Q: The target is a DUF4240 domain-containing protein from Cellulomonas composti.

Target sequence: MTLDSEPPATLADFLPQFREYLGMYVPRCTYLSVCAFVAGYRWGAKDDTLGDFSEWMSERVATRPELGWPWLVLCELYPADELPDPVAFTDEQDAQAIEVLFGLLFDYYGISESTH

Starting minibinder: MEELRRLFRELEEIIREILEEAGRENLEEAEREIEEQADRYIKEVRRKLGRKLSKKELRYLAFLIKVKKYYFIALYYFYKQSEERRKRKKKKQ

Folding the sequences together gives this model.
């Protein structure tokens, strides 16, 4: 990240940079921290394009539509009635959940995922 | 650039502390206090380093401060939701 760069116009435009340079934006790359940055970007940039993501996730995970989107994302990895507490994730659990989150965000926005 | 990042980390810690103090019930007051500290930070950066920074750089820094303000608010909210889920698990036992 450089200070002489223009801010991206939307979260969708920012997501590839965010994924590539996570540690510059969230020094501890925990799942909840990454989720919090996504929400913070939406509100701080006044970018409302993420507004339908919760409904989009609720339709995918129909068994627990009342959950907030960070927990609906975890339903892609764990049984919905046995979700682990993301505050207590190991580094491996955090990394897996973060990968799933980015995959779902890219699908939501229609962004092609790069191979690493 | 290192001094700027150090000052930004100091602001992040102040934001975290404000939210921890207010986290029980007074997020609107905490948000106002966070905005005041962010304004002080921008003034301090301009005072110490602004003569070396372009206007574009200062605008981007102000943008990052806004994003980080809402990041900590969201993080607090998510941690509160996690705590509520842990309490519900204990009650089912």
């Amino acid at each position: 990240m450089t200070l002489d760069s223009e801010p991206p116009a939307t979260l969708a435009d920012f997501l590839p940079q965010f994924r590539e340079y996570l540690g510059m934006y969230v020094p501890r790359c925990t799942y909840l921290s990454v989720c919090a940055f996504v929400a913070g970007y939406r509100w701080g940039a006044k970018d409302d394009t993420l507004g339908d993501f919760s409904e989009w996730m609720s339709e995918r995970v129909a068994t627990r539509p009342e959950l907030g989107w960070p927990w609906l994302v975890l339903c892609e990895l764990y049984p919905a009635d046995e979700l682990p507490d993301p505050v207590a994730f190991t580094d491996e659990q955090d990394a897996q959940a973060i990968e799933v989150l980015f995959g779902l965000l890219f699908d939501y926005y229609g962004i092609s995922e790069s191979t690493h | 650039m290192e001094e700027l990042r150090r000052l930004f980390r100091e602001l992040e810690e102040i934001i975290r502390e404000i939210l921890e103090e207010a986290g029980r019930e007074n997020l609107e007051e905490a948000e106002r206090e966070i905005e005041e500290q962010a304004d002080r930070y921008i003034k301090e950066v301009r005072r110490k380093l602004g003569r070396k920074l372009s206007k574009k750089e200062l605008r981007y820094l102000a943008f990052l401060i806004k994003v980080k303000k809402y990041y900590f608010i969201a993080l607090y909210y998510f941690y509160k939701q996690s705590e509520e889920r842990r309490k519900r698990k204990k009650k089912k036992q």

What is the site like?

A: No assay lies behind these answers; every structure and every effect on binding is a prediction. The binder's third helix lies along a largely nonpolar target surface, where small Ala36, Gly40 and Gly44 sit among aromatic Phe37, Tyr41 and Trp43. The start of that helix meets the target's N-terminal loop, and its far end reaches the target's Asp85.

Q: Each step is compared with the reference, the best design so far. Does F63Y with S82K enhance binding?

A: No, predicted binding falls sharply, and the start remains the reference. Binder Phe63 rests against target Pro7, Tyr41 and Ala45, while Ser82 hydrogen-bonds to target Asp85. The variant cannot be placed reliably. A hydroxyl may be unwelcome in that nonpolar patch, but either mutation could be responsible.

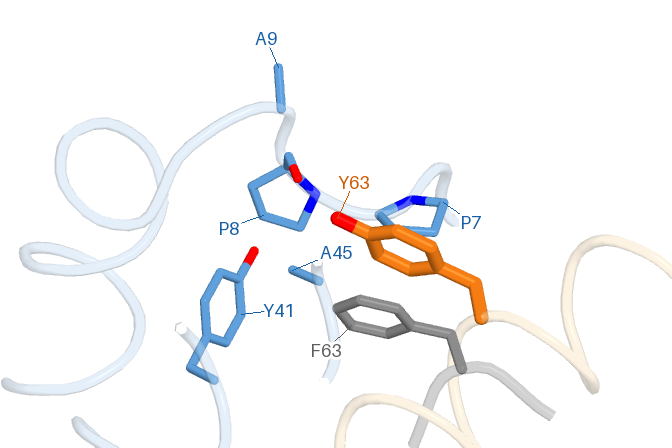
F63Y laid onto the earlier pose near target Pro7, Tyr41 and Ala45, with the old side chain gray, the new one orange and target residues blue. The close-ups each come from a single predicted structure, whose polar contacts are dashed; the text follows the consensus of the predictions, so the two can differ.

Q: True or false: V67H with R86Y would cost some binding.

A: True, binding is predicted to drop. Binder Val67 fits against target Phe37, Gly40 and Tyr41, and Arg86 forms a salt bridge with target Asp85. The variant's position is uncertain, though histidine may be too bulky and polar, and tyrosine cannot supply the charge.

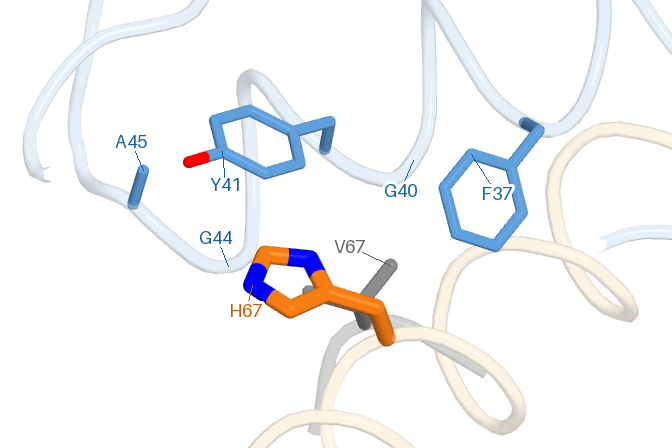
V67H beside target Phe37, Gly40 and Tyr41.

Q: Is the variant with Y60I, V67P and F78W better, worse or the same as the reference?

A: Far worse in the prediction, with no dependable arrangement on the target. Binder Tyr60 normally touches the target's N-terminal loop, and Phe78 a pocket including target Leu32, Cys35 and Pro70. Proline at 67 is a likely culprit because it interrupts helical hydrogen bonding, but its effect is not isolated.

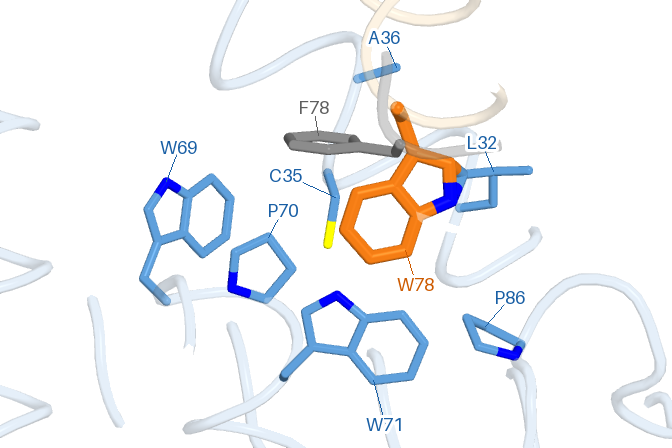
F78W among target Leu32, Cys35, Pro70 and Trp71.

Q: Does Y60W with F78Y enhance binding?

A: Yes, predicted binding improves, and this becomes the reference. Binder Tyr60 touches target Thr2, Leu3 and Pro7; the larger tryptophan gives up Thr2, adds Glu6, Pro8 and Phe14, and hydrogen-bonds to the backbone of Ser5. Binder Tyr78 keeps its pocket contacts except target Trp71. Wider coverage of the loop may explain the gain, though both mutations could contribute.

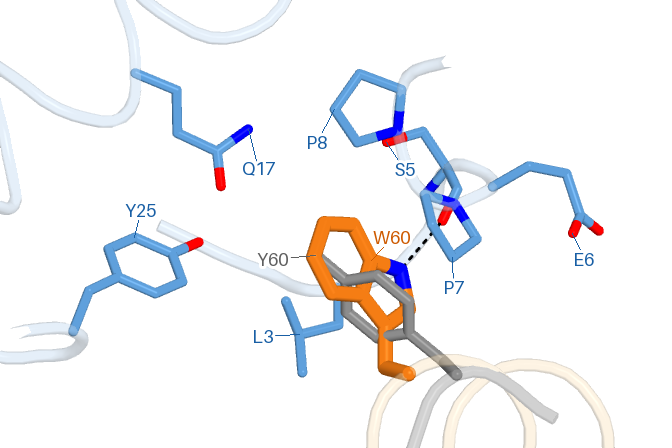
Y60W beside target Leu3, Ser5, Glu6, Pro7 and Pro8.

Q: True or false: V67A with Y79M would weaken binding.

A: True, the model expects a loss. Binder Ala67 only grazes target Phe37 and Gly40 and no longer reaches Tyr41. Binder Met79 scarcely meets target Leu32 and Val87, where the tyrosine sits snugly. Both mutations seem to loosen the fit.

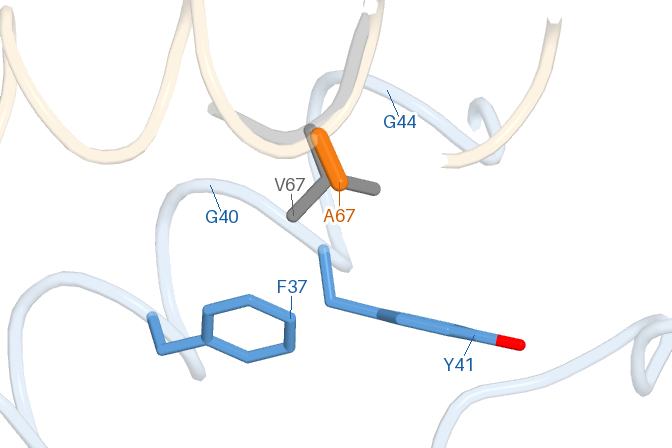
V67A facing target Phe37, Gly40 and Tyr41.

Q: How do W60T, L64W and K92L together compare with the reference?

A: Better, by prediction, and all three carry forward. Binder Leu64 touches only target Tyr25, whereas tryptophan also reaches Met1, Pro7, Phe14 and Tyr41. Binder Thr60 retains just target Pro7, and position 92 has no lasting contact either way. Plausibly the large ring is more useful at 64, where it spans the target's loop and helices, with a small neighbor leaving it room.

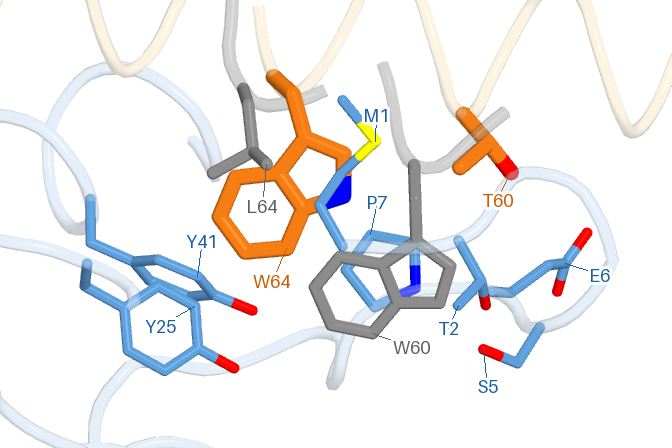
W60T and L64W near target Met1, Pro7, Tyr25 and Tyr41.

Q: Does L49W with W64M enhance binding?

A: No, it reduces predicted binding. Of the tryptophan's partners, binder Met64 keeps only target Met1, and position 49 loses its faint touch on target Leu3. This suggests that a flexible chain cannot replace a broad ring at 64.

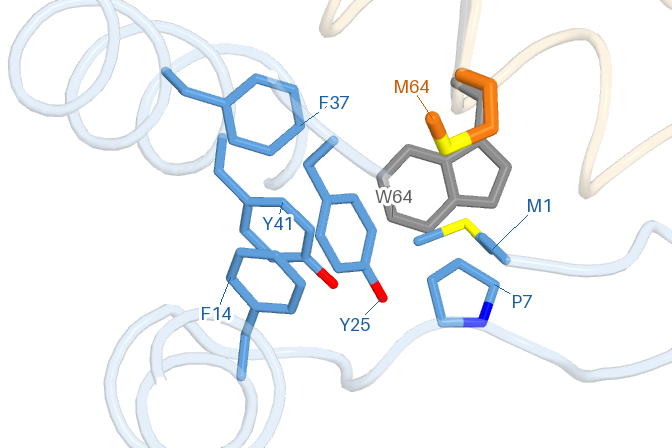
W64M near target Met1, Pro7, Phe14, Tyr25 and Tyr41.

Q: True or false: F63Y with V67D would cost binding.

A: True, and the predicted loss is large. Binder Phe63 and Val67 both lean on target Tyr41 and the glycines near it, while the variant finds no trustworthy placement. Burying aspartate's charge there is probably costly. F63Y again accompanies a steep fall, but its own share is unknown.

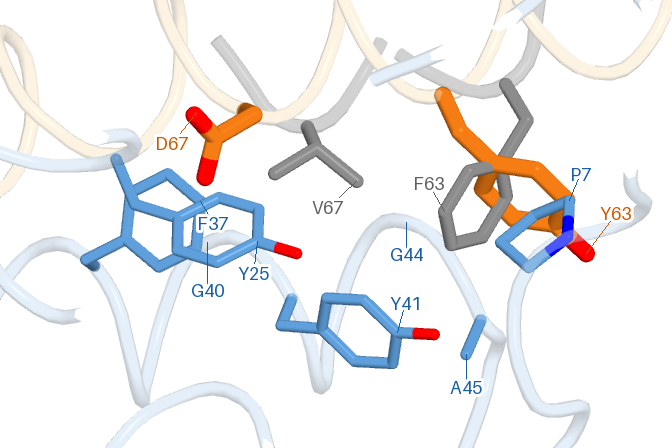
F63Y and V67D laid onto the earlier pose near target Pro7, Phe37, Gly40 and Tyr41.

Q: Is K56R with R85I better, worse or the same?

A: About the same in the model, so the reference stays. Binder Arg56 preserves lysine's hydrogen bond to the target's Asp4 backbone and its contact with Glu6. Binder Ile85 still touches target Trp71 and removes a positive charge near target Arg64, without evident benefit.

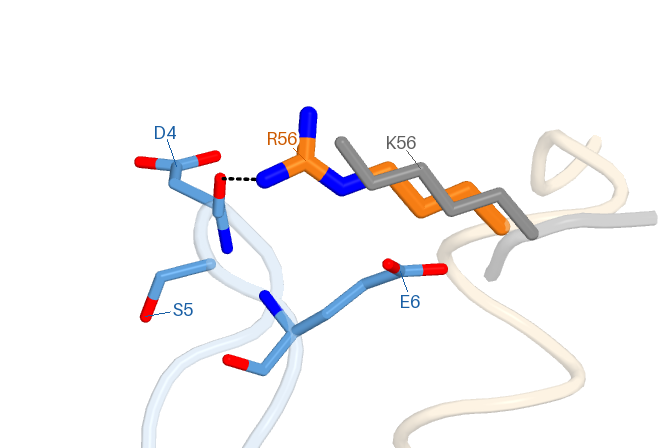
K56R beside target Asp4, Ser5 and Glu6.

Q: Does A74T with Y76F enhance binding?

A: Yes, modelled binding improves, and both join the reference. Binder Thr74 keeps alanine's contact with target Ala36 and trades Trp43 for Ala39, perhaps filling space above the two small alanines. Position 76 has no steady target contact before or after, so any contribution from it is probably indirect.

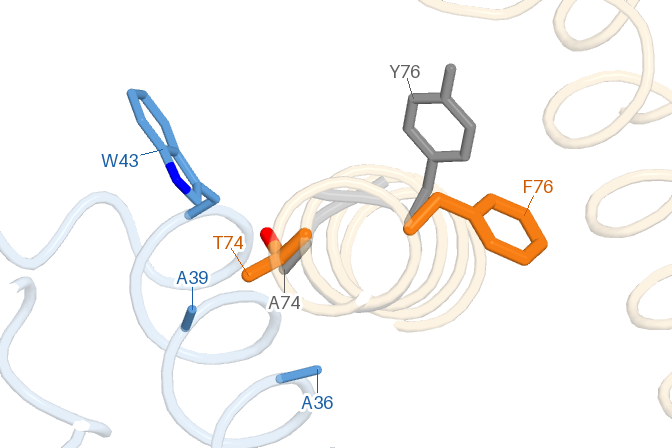
A74T and Y76F with target Ala36, Ala39 and Trp43.

Q: True or false: K56Q with S82Q would sacrifice some binding.

A: True, as predicted. Binder Gln56 loses the bond to the target's Asp4 backbone and merely brushes the loop. Binder Gln82 still bonds to target Asp85 and adds Trp71 and Val87, but binder Gln81 and Arg85 lose their hold on that tryptophan. The longer side chain may displace its neighbors.

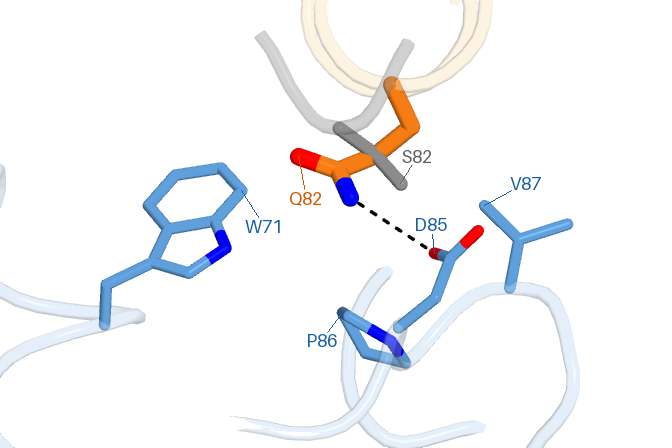
S82Q near target Trp71, Asp85 and Val87.

Q: Are F63L, L75Y and R86K together better, worse or the same?

A: Far worse for predicted binding. Binder Leu63 touches target Glu6 and Pro7 but gives up Tyr41, Gly44 and Ala45, and binder Trp64 also loses target Tyr41. Binder Tyr75 keeps target Leu32, Ser33 and Ala36, and Lys86 keeps the salt bridge, so suspicion falls on the missing ring at 63.

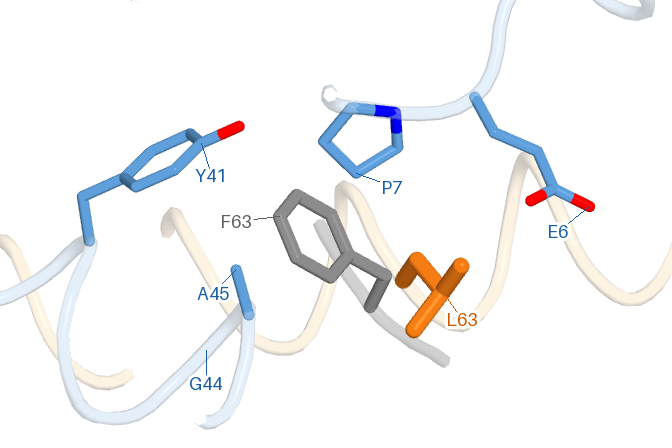
F63L near target Pro7, Tyr41, Gly44 and Ala45.

Q: Does combining L53Q, E57R and L61M enhance binding?

A: No, computed binding drops steeply. All three original residues touch target Leu3, though binder Leu53 does so only faintly. Afterward, only Met61 still grazes it, and binder Lys56 and Arg59 lose their bonds to the target's Asp4 backbone and Glu6. The mutations appear to unsettle the cradle for this loop.

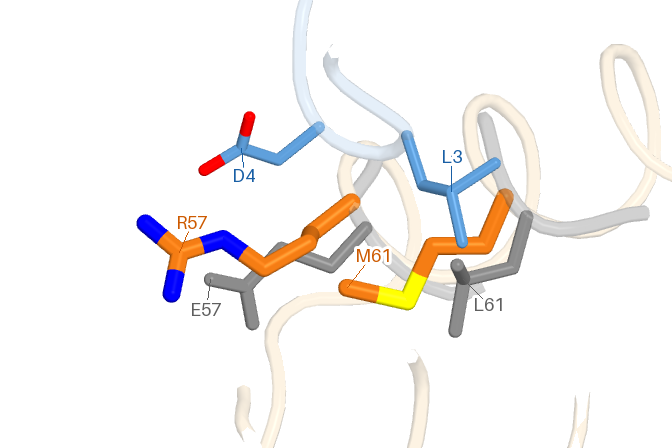
L61M and E57R beside target Leu3 and Asp4.

Q: True or false: E57Q, T60I and Y78L would cost binding.

A: True, predicted binding weakens. Binder Gln57 adds a hydrogen bond to target Asp4, and Ile60 sits more firmly on target Leu3 and Pro7. However, binder Leu78 misses target Cys35 and Trp71, both reached by tyrosine in this reference, and binder Lys56 loses its backbone bond. An underfilled pocket may outweigh the gains.

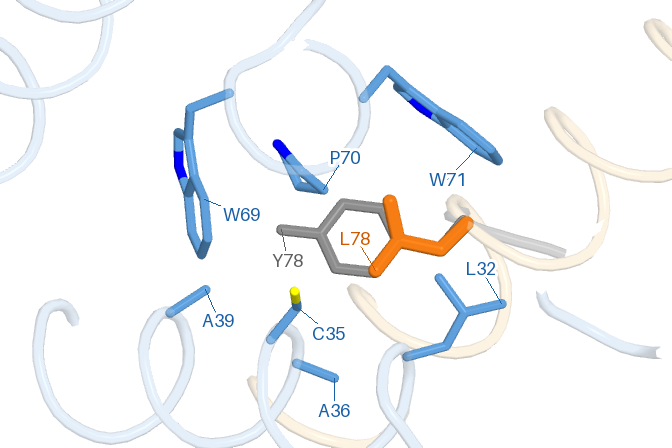
Y78L among target Leu32, Cys35, Pro70 and Trp71.

Q: Where does I18V with Y77G stand against the reference?

A: Far worse, according to the model. Neither position steadily touches the target before or after, so their contacts do not explain it. Glycine may destabilize the binder's third helix, and valine in the first may loosen internal packing.

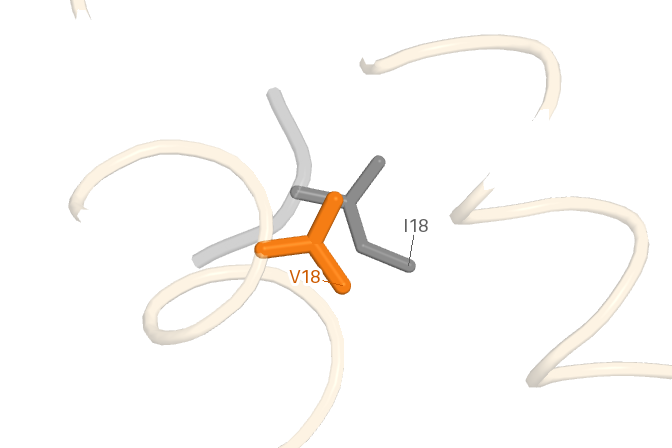
I18V, with no target residue close enough to draw.

Q: Does the variant with R59E, K68R and R86Q enhance binding?

A: No, predicted binding is essentially unaltered, and the reference stands. Binder Arg68 retains lysine's bond to the target's Tyr25 backbone and its contact with Phe37. Positions 59 and 86 lose salt bridges to target Glu6 and Asp85, respectively. Those bridges seem dispensable, although binder Lys56 may compensate by pairing with Glu6.

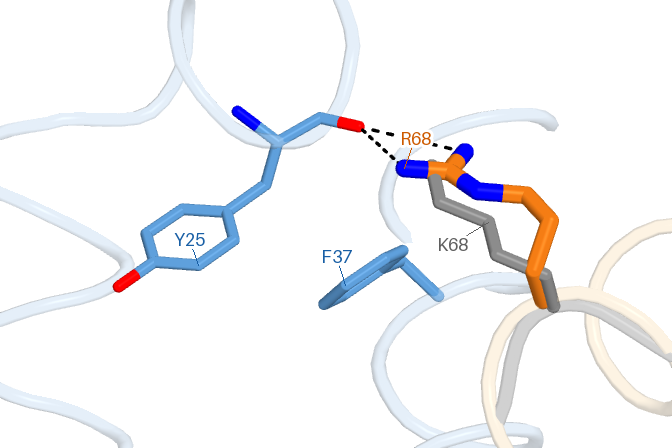
K68R beside target Tyr25 and Phe37.

Q: True or false: I18V with Y70G would weaken binding.

A: True, a large loss is expected. Binder Tyr70 lies against target Trp43, which glycine hardly reaches, although neighboring binder residues pick up contacts there. Losing the ring and making the helix more flexible could both hurt. I18V still has no steady target contact, but it accompanies both glycine mutations and cannot be cleared.

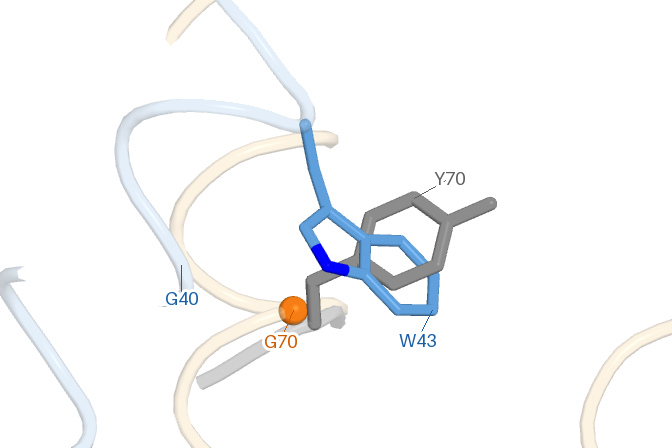
Y70G near target Gly40 and Trp43.

Q: Is K56Q with E84L better, worse or the same?

A: About the same by prediction, and neither is kept. Binder Gln56 loses the bond to target Asp4 but still touches Glu6, while position 84 stays off the interface. That points toward S82Q as the likelier cause of the earlier loss with K56Q.

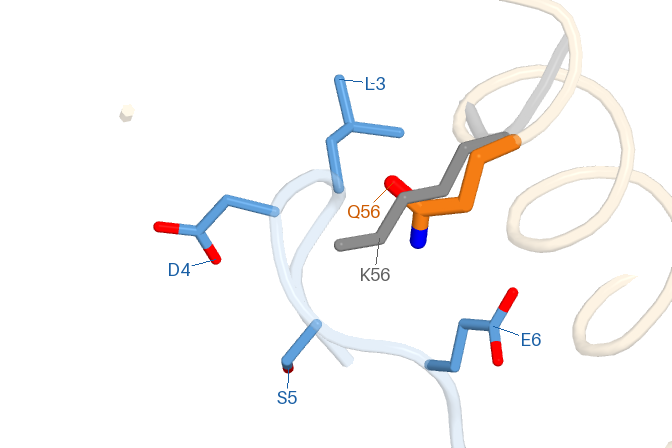
K56Q beside target Leu3, Asp4, Ser5 and Glu6.

Q: Which design is best overall?

A: The one carrying Y60T, L64W, A74T, Y76F, F78Y and K92L. It is predicted to bind far better than the start, with a confidently modelled interface.

Final sequence: MEELRRLFRELEEIIREILEEAGRENLEEAEREIEEQADRYIKEVRRKLGRKLSKKELRTLAFWIKVKKYYFITLFYYYKQSEERRKRKKKLQ

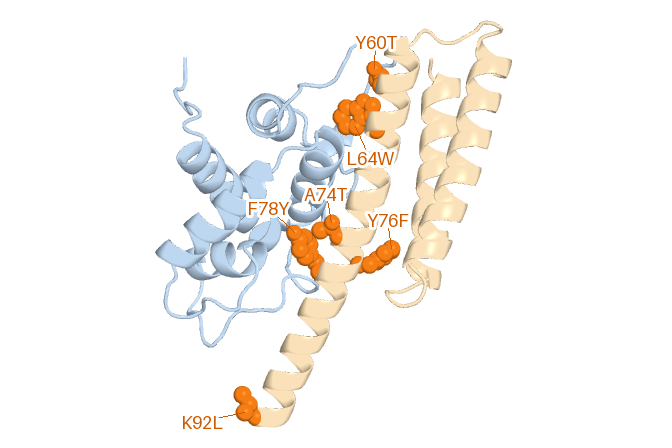
The final complex, with the target pale blue, the binder pale orange and side chains that differ from the start as orange spheres.

Q: What does this target want from a binder?

A: The predictions favor an intact helix with a closely fitted, aromatic-rich face. On the binder, that means Phe63 and Trp64 around target Pro7 and Tyr41, compact Val67 over target Gly40, small Thr74 by target Ala36, and a ring at 78 beside target Pro70. Binder Tyr70, Tyr71, Leu75 and Tyr79 complete that face, while Glu57 and Leu61 hold target Leu3. Charges at binder positions 56, 59, 85 and 86 look more negotiable.

The predictions disfavor glycine or proline within the helix, alanine, histidine or aspartate at 67, tyrosine or leucine at 63, and removing the rings at 64 or 78. Because the mutations come in groups, each of these preferences remains an inference.